Interviewer: The target is a fibronectin type-III domain-containing protein from Marinifilum: MKNHWTIISKYMLLILMVCNFSSCDNDDTKELEVEIILNKVSYLEFYDSERYQFSWDVESEEHHDFKYSLLLGTTGDNLEVKAKNLEQKYYDVKELEVGTTYYWQVEVIHRGITKKSHISVYKVYDVNDNSLR

The starting nanobody, numbered sequentially along its chain, is: QVQLQESGGGLVQPGGSLRLSCAASGSISSIDILGWYRQPPGKQREWVATIDKDGTTEYADSVKGRFAISRDNAKNTVYLQMNDLKPEDTAVYYCNALSYNDDSWGQGTQVTVSS

Predicted complex (target, then binder):
Amino acid sequence: MKNHWTIISKYMLLILMVCNFSSCDNDDTKELEVEIILNKVSYLEFYDSERYQFSWDVESEEHHDFKYSLLLGTTGDNLEVKAKNLEQKYYDVKELEVGTTYYWQVEVIHRGITKKSHISVYKVYDVNDNSLR
Amino acid sequence: QVQLQESGGGLVQPGGSLRLSCAASGSISSIDILGWYRQPPGKQREWVATIDKDGTTEYADSVKGRFAISRDNAKNTVYLQMNDLKPEDTAVYYCNALSYNDDSWGQGTQVTVSS
């Protein structure tokens, strides 16, 4: 009686270990188990240098060595890779066109599996133009 | 800061249509970007559509061809016409007004697409 139950438990554990270890499932329909949070774009001015910091956070149950890509465009359906293979959760863009609206998103990459964030919107203002107030 | 109020949400069957309205407390003619966002159950808020001062529109791929954003500066109102609705369009829909120092949001209106 006890040996039968113990044998069933060993087979159940072995089956789980084999499936997890072999990765026998087709994962082309799965996404990374992460939540991507896009932060507000920061305008930074250091001496004579201006930059726009795009930053994000990633929530995941397990820590992984993720890589990131920043995608940026002036239309919502044609975002281009602005930076890739990032290890940090930010990227500084030095030149954006004043008066232009930008659409951006982040792609998280781990072992060839990717996930894209939603798209966020940022408009570049001339900070010295009082008529915008 | 402009105040925004959404309306027009409700329960609709798949393939149906709804028109959302967002009434502003003041003039929208000077607002650079008016937009619609949505928050599906258990997910983060996502961008749907934007319209600028010149009437240029942009849409998320998931709604392109089915949704149309418009603005009526005389009525201080922005609209989202939603056609061919699908269950995945179920969300709270938020209106947003973006200007130089202002990022205003409405309280949201629920859209539920279910048979």
């Amino acid at each position: 009686m006890k040996n039968h139950w113990t044998i069933i438990s060993k087979y159940m554990l072995l089956i789980l270990m084999v499936c997890n270890f072999s990765s026998c499932d087709n994962d082309d329909t799965k996404e990374l188990e992460v939540e991507i949070i896009l932060n507000k774009v920061s305008y930074l001015e250091f001496y004579d240098s201006e930059r726009y910091q795009f930053s994000w956070d990633v929530e995941s149950e397990e820590h992984h060595d993720f890589k990131y890509s920043l995608l940026l465009g002036t239309t919502g359906d044609n975002l281009e890779v602005k930076a890739k293979n990032l290890e940090q959760k930010y990227y500084d863009v030095k030149e954006l066109e004043v008066g232009t609206t930008y659409y951006w998103q982040v792609e998280v990459i781990h072992r060839g599996i990717t996930k894209k964030s939603h798209i966020s919107v940022y408009k570049v203002y001339d900070v010295n133009d009082n008529s915008l107030r | 800061q402009v105040q925004l109020q959404e309306s027009g949400g409700g329960l609709v069957q798949p393939g149906g249509s709804l028109r959302l309205s967002c009434a502003a407390s003041g003039s929208i003619s000077s607002i650079d970007i008016l937009g619609w966002y949505r928050q599906p159950p258990g997910k983060q808020r996502e961008w749907v559509a934007t319209i600028d001062k010149d009437g240029t529109t942009e849409y998320a791929d998931s709604v392109k061809g089915r949704f149309a954003i418009s603005r009526d500066n005389a009525k201080n109102t922005v609209y989202l016409q939603m056609n061919d609705l699908k269950p995945e369009d179920t969300a709270v829909y938020y209106c947003n007004a973006l200007s130089y120092n202002d990022d205003s949001w409405g309280q949201g209106t629920q859209v539920t697409v279910s048979s």

Designer: Every structure and effect on binding here is a computed prediction, with nothing measured.

Interviewer: What happens with S99T and Y100K in the binder's CDR3?

Designer: S99 only grazes target Y125, while Y100 rests against target Y125 and V127. The mutant scores below the starting design, which remains the reference. T99 still grazes Y125, K100 keeps Y125 but loses V127, and binder D32 loses its hydrogen bond to Y125. Those losses may explain the drop, though neither mutation is isolated.

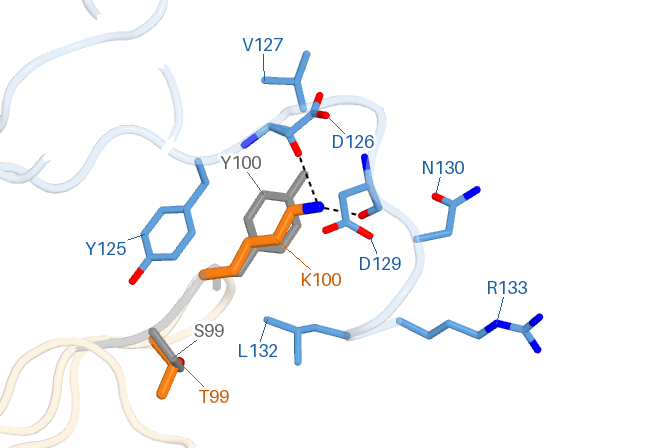
S99T and Y100K near target Y125 and V127, with old side chains gray, new ones orange and target residues blue. The close-ups each come from a single predicted structure, whose polar contacts are dashed; the description keeps to bonds found in a majority of the models.

Interviewer: What about Y100R with N101Y?

Designer: Binder Y100 lies on target Y125 and V127, and N101 has no steady partner. The pair is predicted to be tolerated, ranking about level, so the reference stays. R100 contacts Y125 and hydrogen-bonds to it through the backbone, while Y101 packs and hydrogen-bonds with target R133. These gains may just offset losing V127.

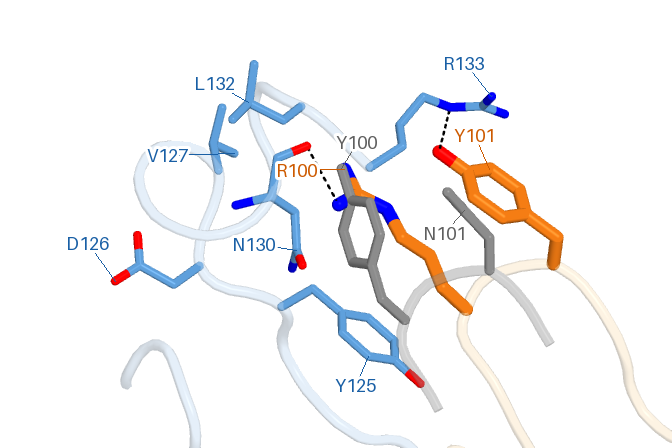
Y100R and N101Y with target Y125, V127 and R133.

Interviewer: And D32R in CDR1, together with S99I?

Designer: Binder D32 makes a salt bridge to target K123 and a hydrogen bond to Y125, which S99 skims. This is a poorer predicted binder, and the model cannot place it reliably. Arginine would put a positive charge beside K123, a plausible cause, but S99I may contribute.

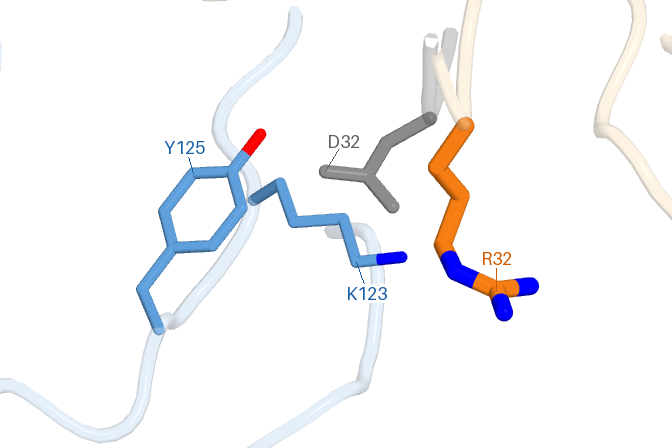
D32R overlaid on the reference pose, beside target K123 and Y125.

Interviewer: How do Y59I in CDR2 and D103H in CDR3 fare?

Designer: Neither original residue has a lasting target contact. The mutant ranks higher and becomes the reference. I59 brushes target D77, and H103 hydrogen-bonds to the backbone of target V121. Binder I33 also gains contact with V121, L98 with Y122, and Y100 a backbone hydrogen bond to Y125. The binder seems to settle more closely along this strand, though the credit cannot be divided.

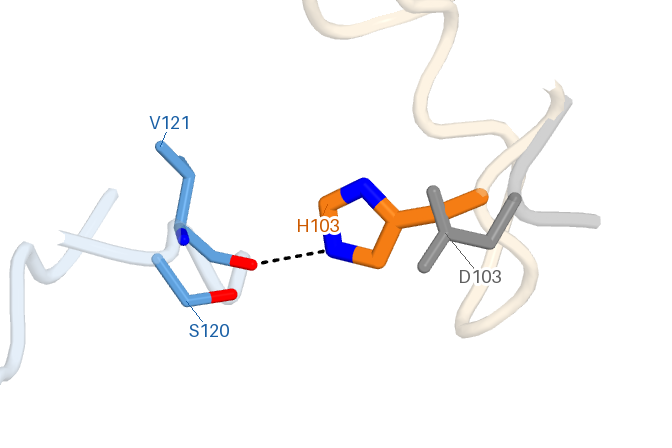
D103H by target S120 and V121, with the old binder overlaid on the new pose.

Interviewer: What do Y100A and D102V do?

Designer: Binder Y100 has both packing and a backbone hydrogen bond with target Y125, and D102 forms a salt bridge with target K40. Together the mutations are expected to hurt. A100 keeps only the backbone bond, V102 hardly reaches K40, and binder N101 loses its bond to the target's V41 backbone. Binder Q44 gains a bond to target K116, but that apparently cannot offset the lost packing and charge pairing.

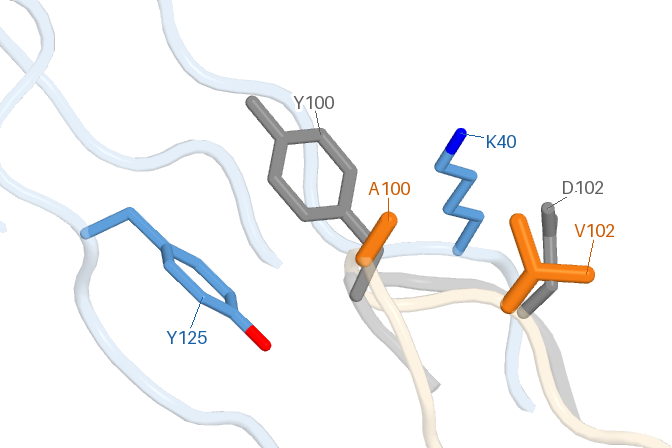
Y100A and D102V with target Y125 and K40.

Interviewer: And N101D alone?

Designer: Binder N101 hydrogen-bonds to the backbone of target V41 and leans on Y122. The mutant scores far below the reference. D101 only skims target K40, binder L98 leaves Y122, H103 loses its V121 bond, and Q44 picks up target E35 and I36, suggesting a shifted pose. Aspartate has asparagine's shape, but its charged side chain cannot donate a hydrogen bond, which may be what this spot needs.

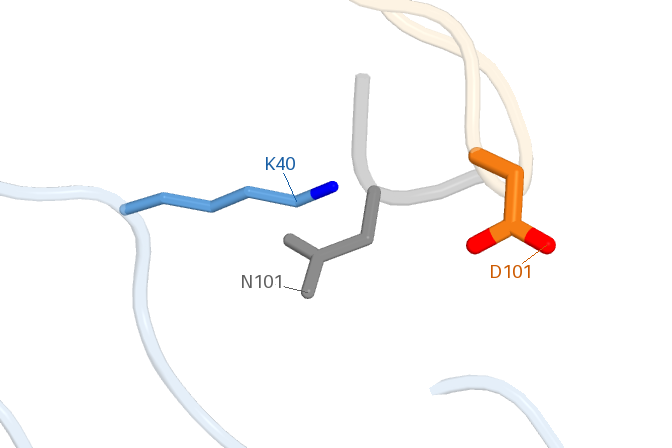
N101D near target K40, with the old binder overlaid on the new pose.

Interviewer: What about L98F in CDR3?

Designer: Binder L98 sits against target V121 and Y122. The mutation is predicted to be advantageous and is carried forward. F98 keeps both contacts and reaches K123, so the broad ring probably covers this strand better. Binder Q44 gains a bond to the target's K116 backbone, Y100 meets L132 and N101 meets K40, although H103 loses its V121 bond.

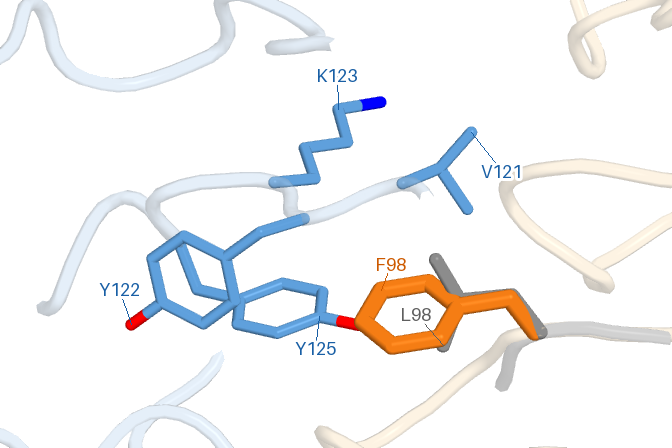
L98F against target V121, Y122 and K123.

Interviewer: What does Y100F change?

Designer: In this reference, binder Y100 rests on target L132. The mutant ranks about the same and is not kept. F100 makes the same contact, so the tyrosine hydroxyl seems dispensable.

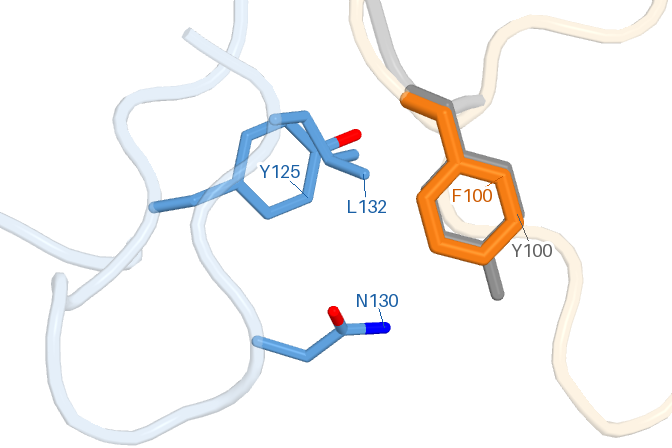
Y100F near target Y125 and L132.

Interviewer: And E58S in CDR2, combined with Y100K?

Designer: Binder E58 touches target T75 and Y103 and hydrogen-bonds to the G76 backbone, but lies near the like-charged D77. Y100 is on target L132. This is a better predicted binder and becomes the reference. S58 keeps the G76 bond and Y103 contact without the negative charge, while K100 trades L132 for a backbone bond to target Y125. Relief of repulsion is a likely reason, especially as Y100K appeared earlier in a lower-ranked pair, but neither mutation is isolated.

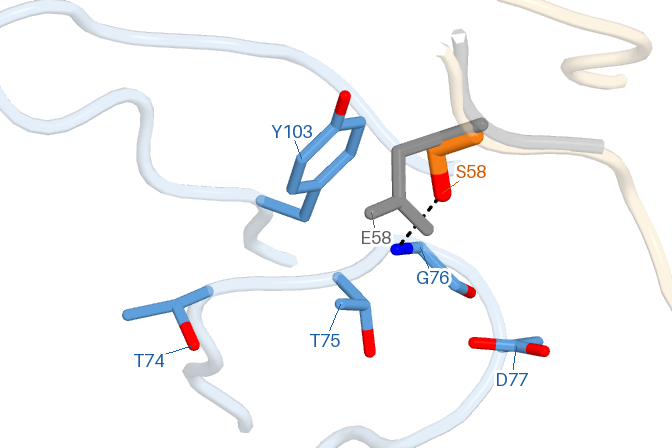
E58S beside target T75, G76, D77 and Y103.

Interviewer: How does T50L in CDR2 do?

Designer: Binder T50 nestles against target Y103 and hydrogen-bonds to it. The mutation is predicted to be severely damaging, and no dependable pose emerges. Leucine lacks the hydroxyl and is bulkier, so it presumably loses the bond and may crowd the tyrosine.

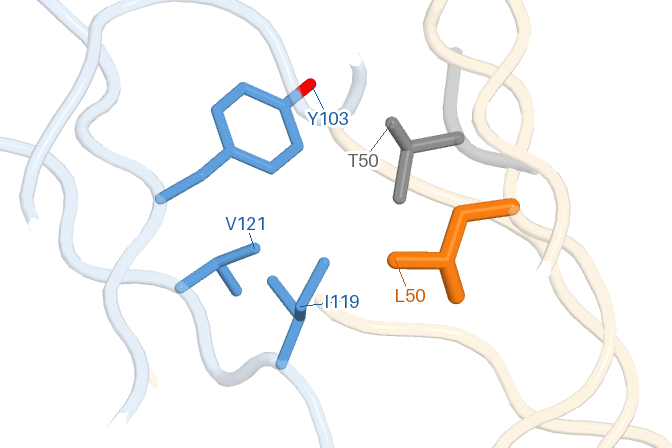
T50L with target Y103, I119 and V121.

Interviewer: What about S58K with K100E?

Designer: Binder S58 bonds to the target's G76 backbone and touches Y103, and K100 has its backbone bond to target Y125. The mutant ranks far lower. K58 lies on T75 and Y103 but loses the G76 bond and forms no salt bridge with D77. E100 keeps the backbone bond, while binder Q44 loses its bond to target K116. The missing bonds may matter, as may the charge reversal at 100.

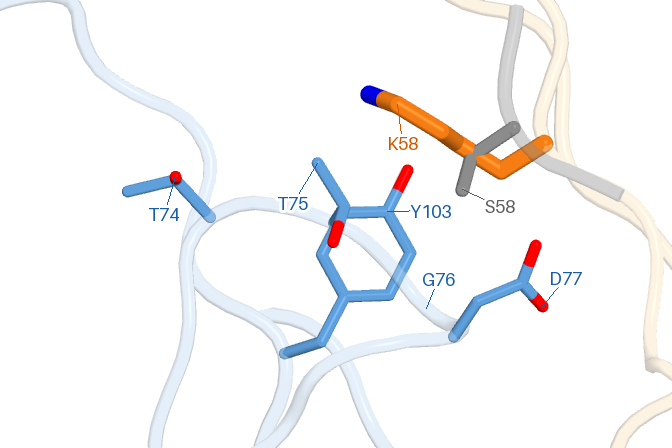
S58K near target T75, G76, D77 and Y103.

Interviewer: And F98L with K100F?

Designer: Binder F98 spans target V121, Y122 and K123, and K100 bonds through its backbone to Y125. The pair is expected to hurt greatly. L98 retains only V121, binder I33 loses that residue, and N101 loses its bond to target V41. F100 keeps the backbone bond and adds target L132. The shrunken contact at 98 fits the earlier gain from L98F, though K100F may share the cost.

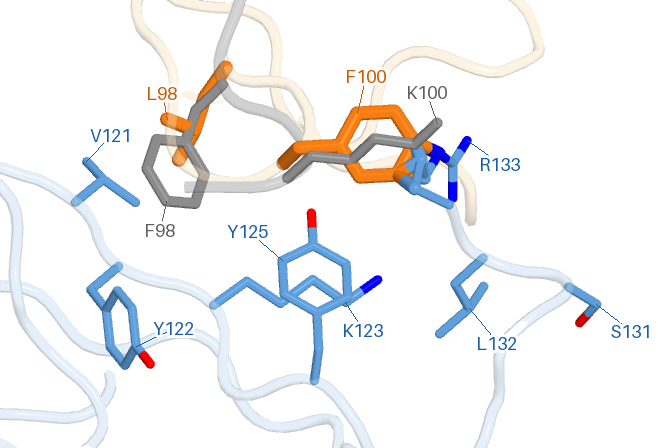
F98L and K100F with target V121, Y122, K123, Y125 and L132.

Interviewer: What if K100F comes with S29F in CDR1?

Designer: Binder S29 has no regular contact, and K100 has only that backbone bond to target Y125. The mutant scores below the reference. F29 finds no partner either and F100 keeps the bond, so the contacts do not explain the decline.

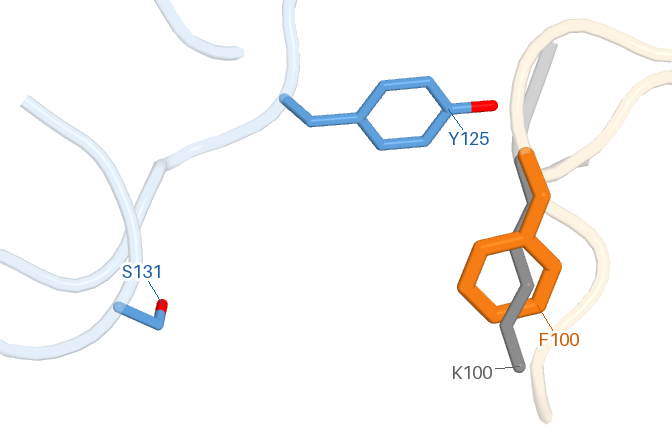
K100F near target Y125 and S131.

Interviewer: How about D32W and T50V?

Designer: Binder D32 pairs with target K123, and T50 hydrogen-bonds to target Y103. This is a much poorer predicted binder, whose placement is too uncertain to read contacts from. Tryptophan cannot form the salt bridge and valine lacks the hydroxyl, so two polar anchors probably go at once.

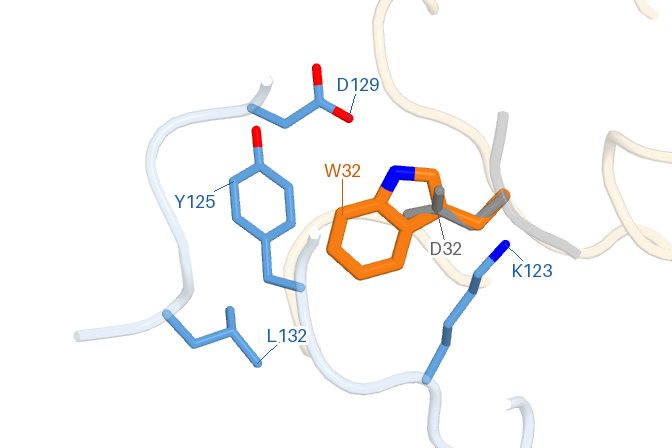
D32W near target K123 and Y125.

Interviewer: And T50V with S58N?

Designer: Binder T50 and S58 both touch target Y103, with T50 bonding to it and S58 to the G76 backbone. The mutant falls far down the ranking. V50 and N58 still touch Y103, but both hydrogen bonds vanish. CDR3 also loses its bonds to target Y125 and V41, despite added contacts with K40 and V121. Since valine is about threonine's size, packing alone seems insufficient here, although S58N confounds the comparison.

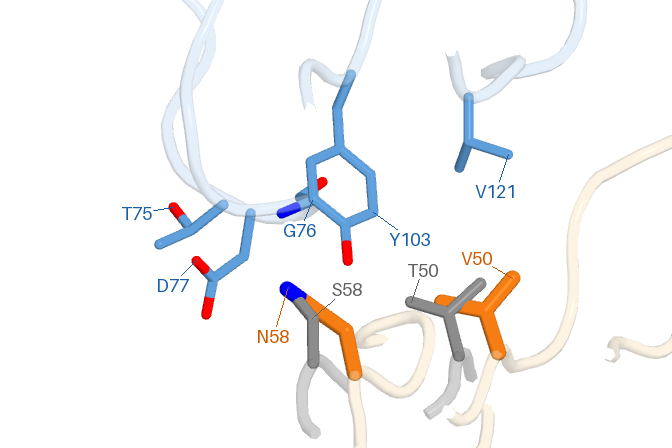
T50V and S58N around target G76 and Y103.

Interviewer: Which design ranks highest overall?

Designer: The one carrying E58S, Y59I, L98F, Y100K and D103H: QVQLQESGGGLVQPGGSLRLSCAASGSISSIDILGWYRQPPGKQREWVATIDKDGTTSIADSVKGRFAISRDNAKNTVYLQMNDLKPEDTAVYYCNAFSKNDHSWGQGTQVTVSS

It scores far above the start, with moderate confidence in its predicted interface.

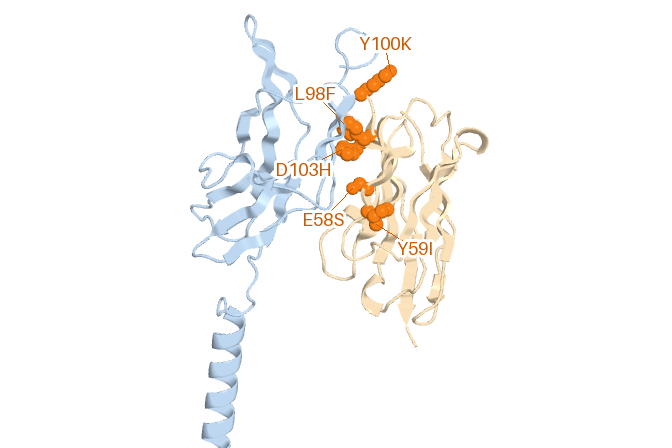
The final complex, with the target pale blue, the binder pale orange and the changed side chains as orange spheres.

Interviewer: What does this target want from a binder?

Designer: Around target G76 and Y103, the predictions favor small hydroxyl side chains at binder 50 and 58, alongside framework W47. Along target V121 to K123, they favor an aromatic ring at 98, with I33 packing nearby. They also favor keeping N101, which bonds to the target's V41 backbone. Three salt bridges complete the modelled interface: binder D32 to target K123, D102 to K40, and K64 to D77. Position 100 meets target Y125 through its backbone, and its best side chain is less clear.

The predictions most clearly disfavor leucine at 50 and aspartate at 101. From paired mutations, they more tentatively argue against valine at 50, removing the acids at 32 or 102, and a long charged side chain at 58.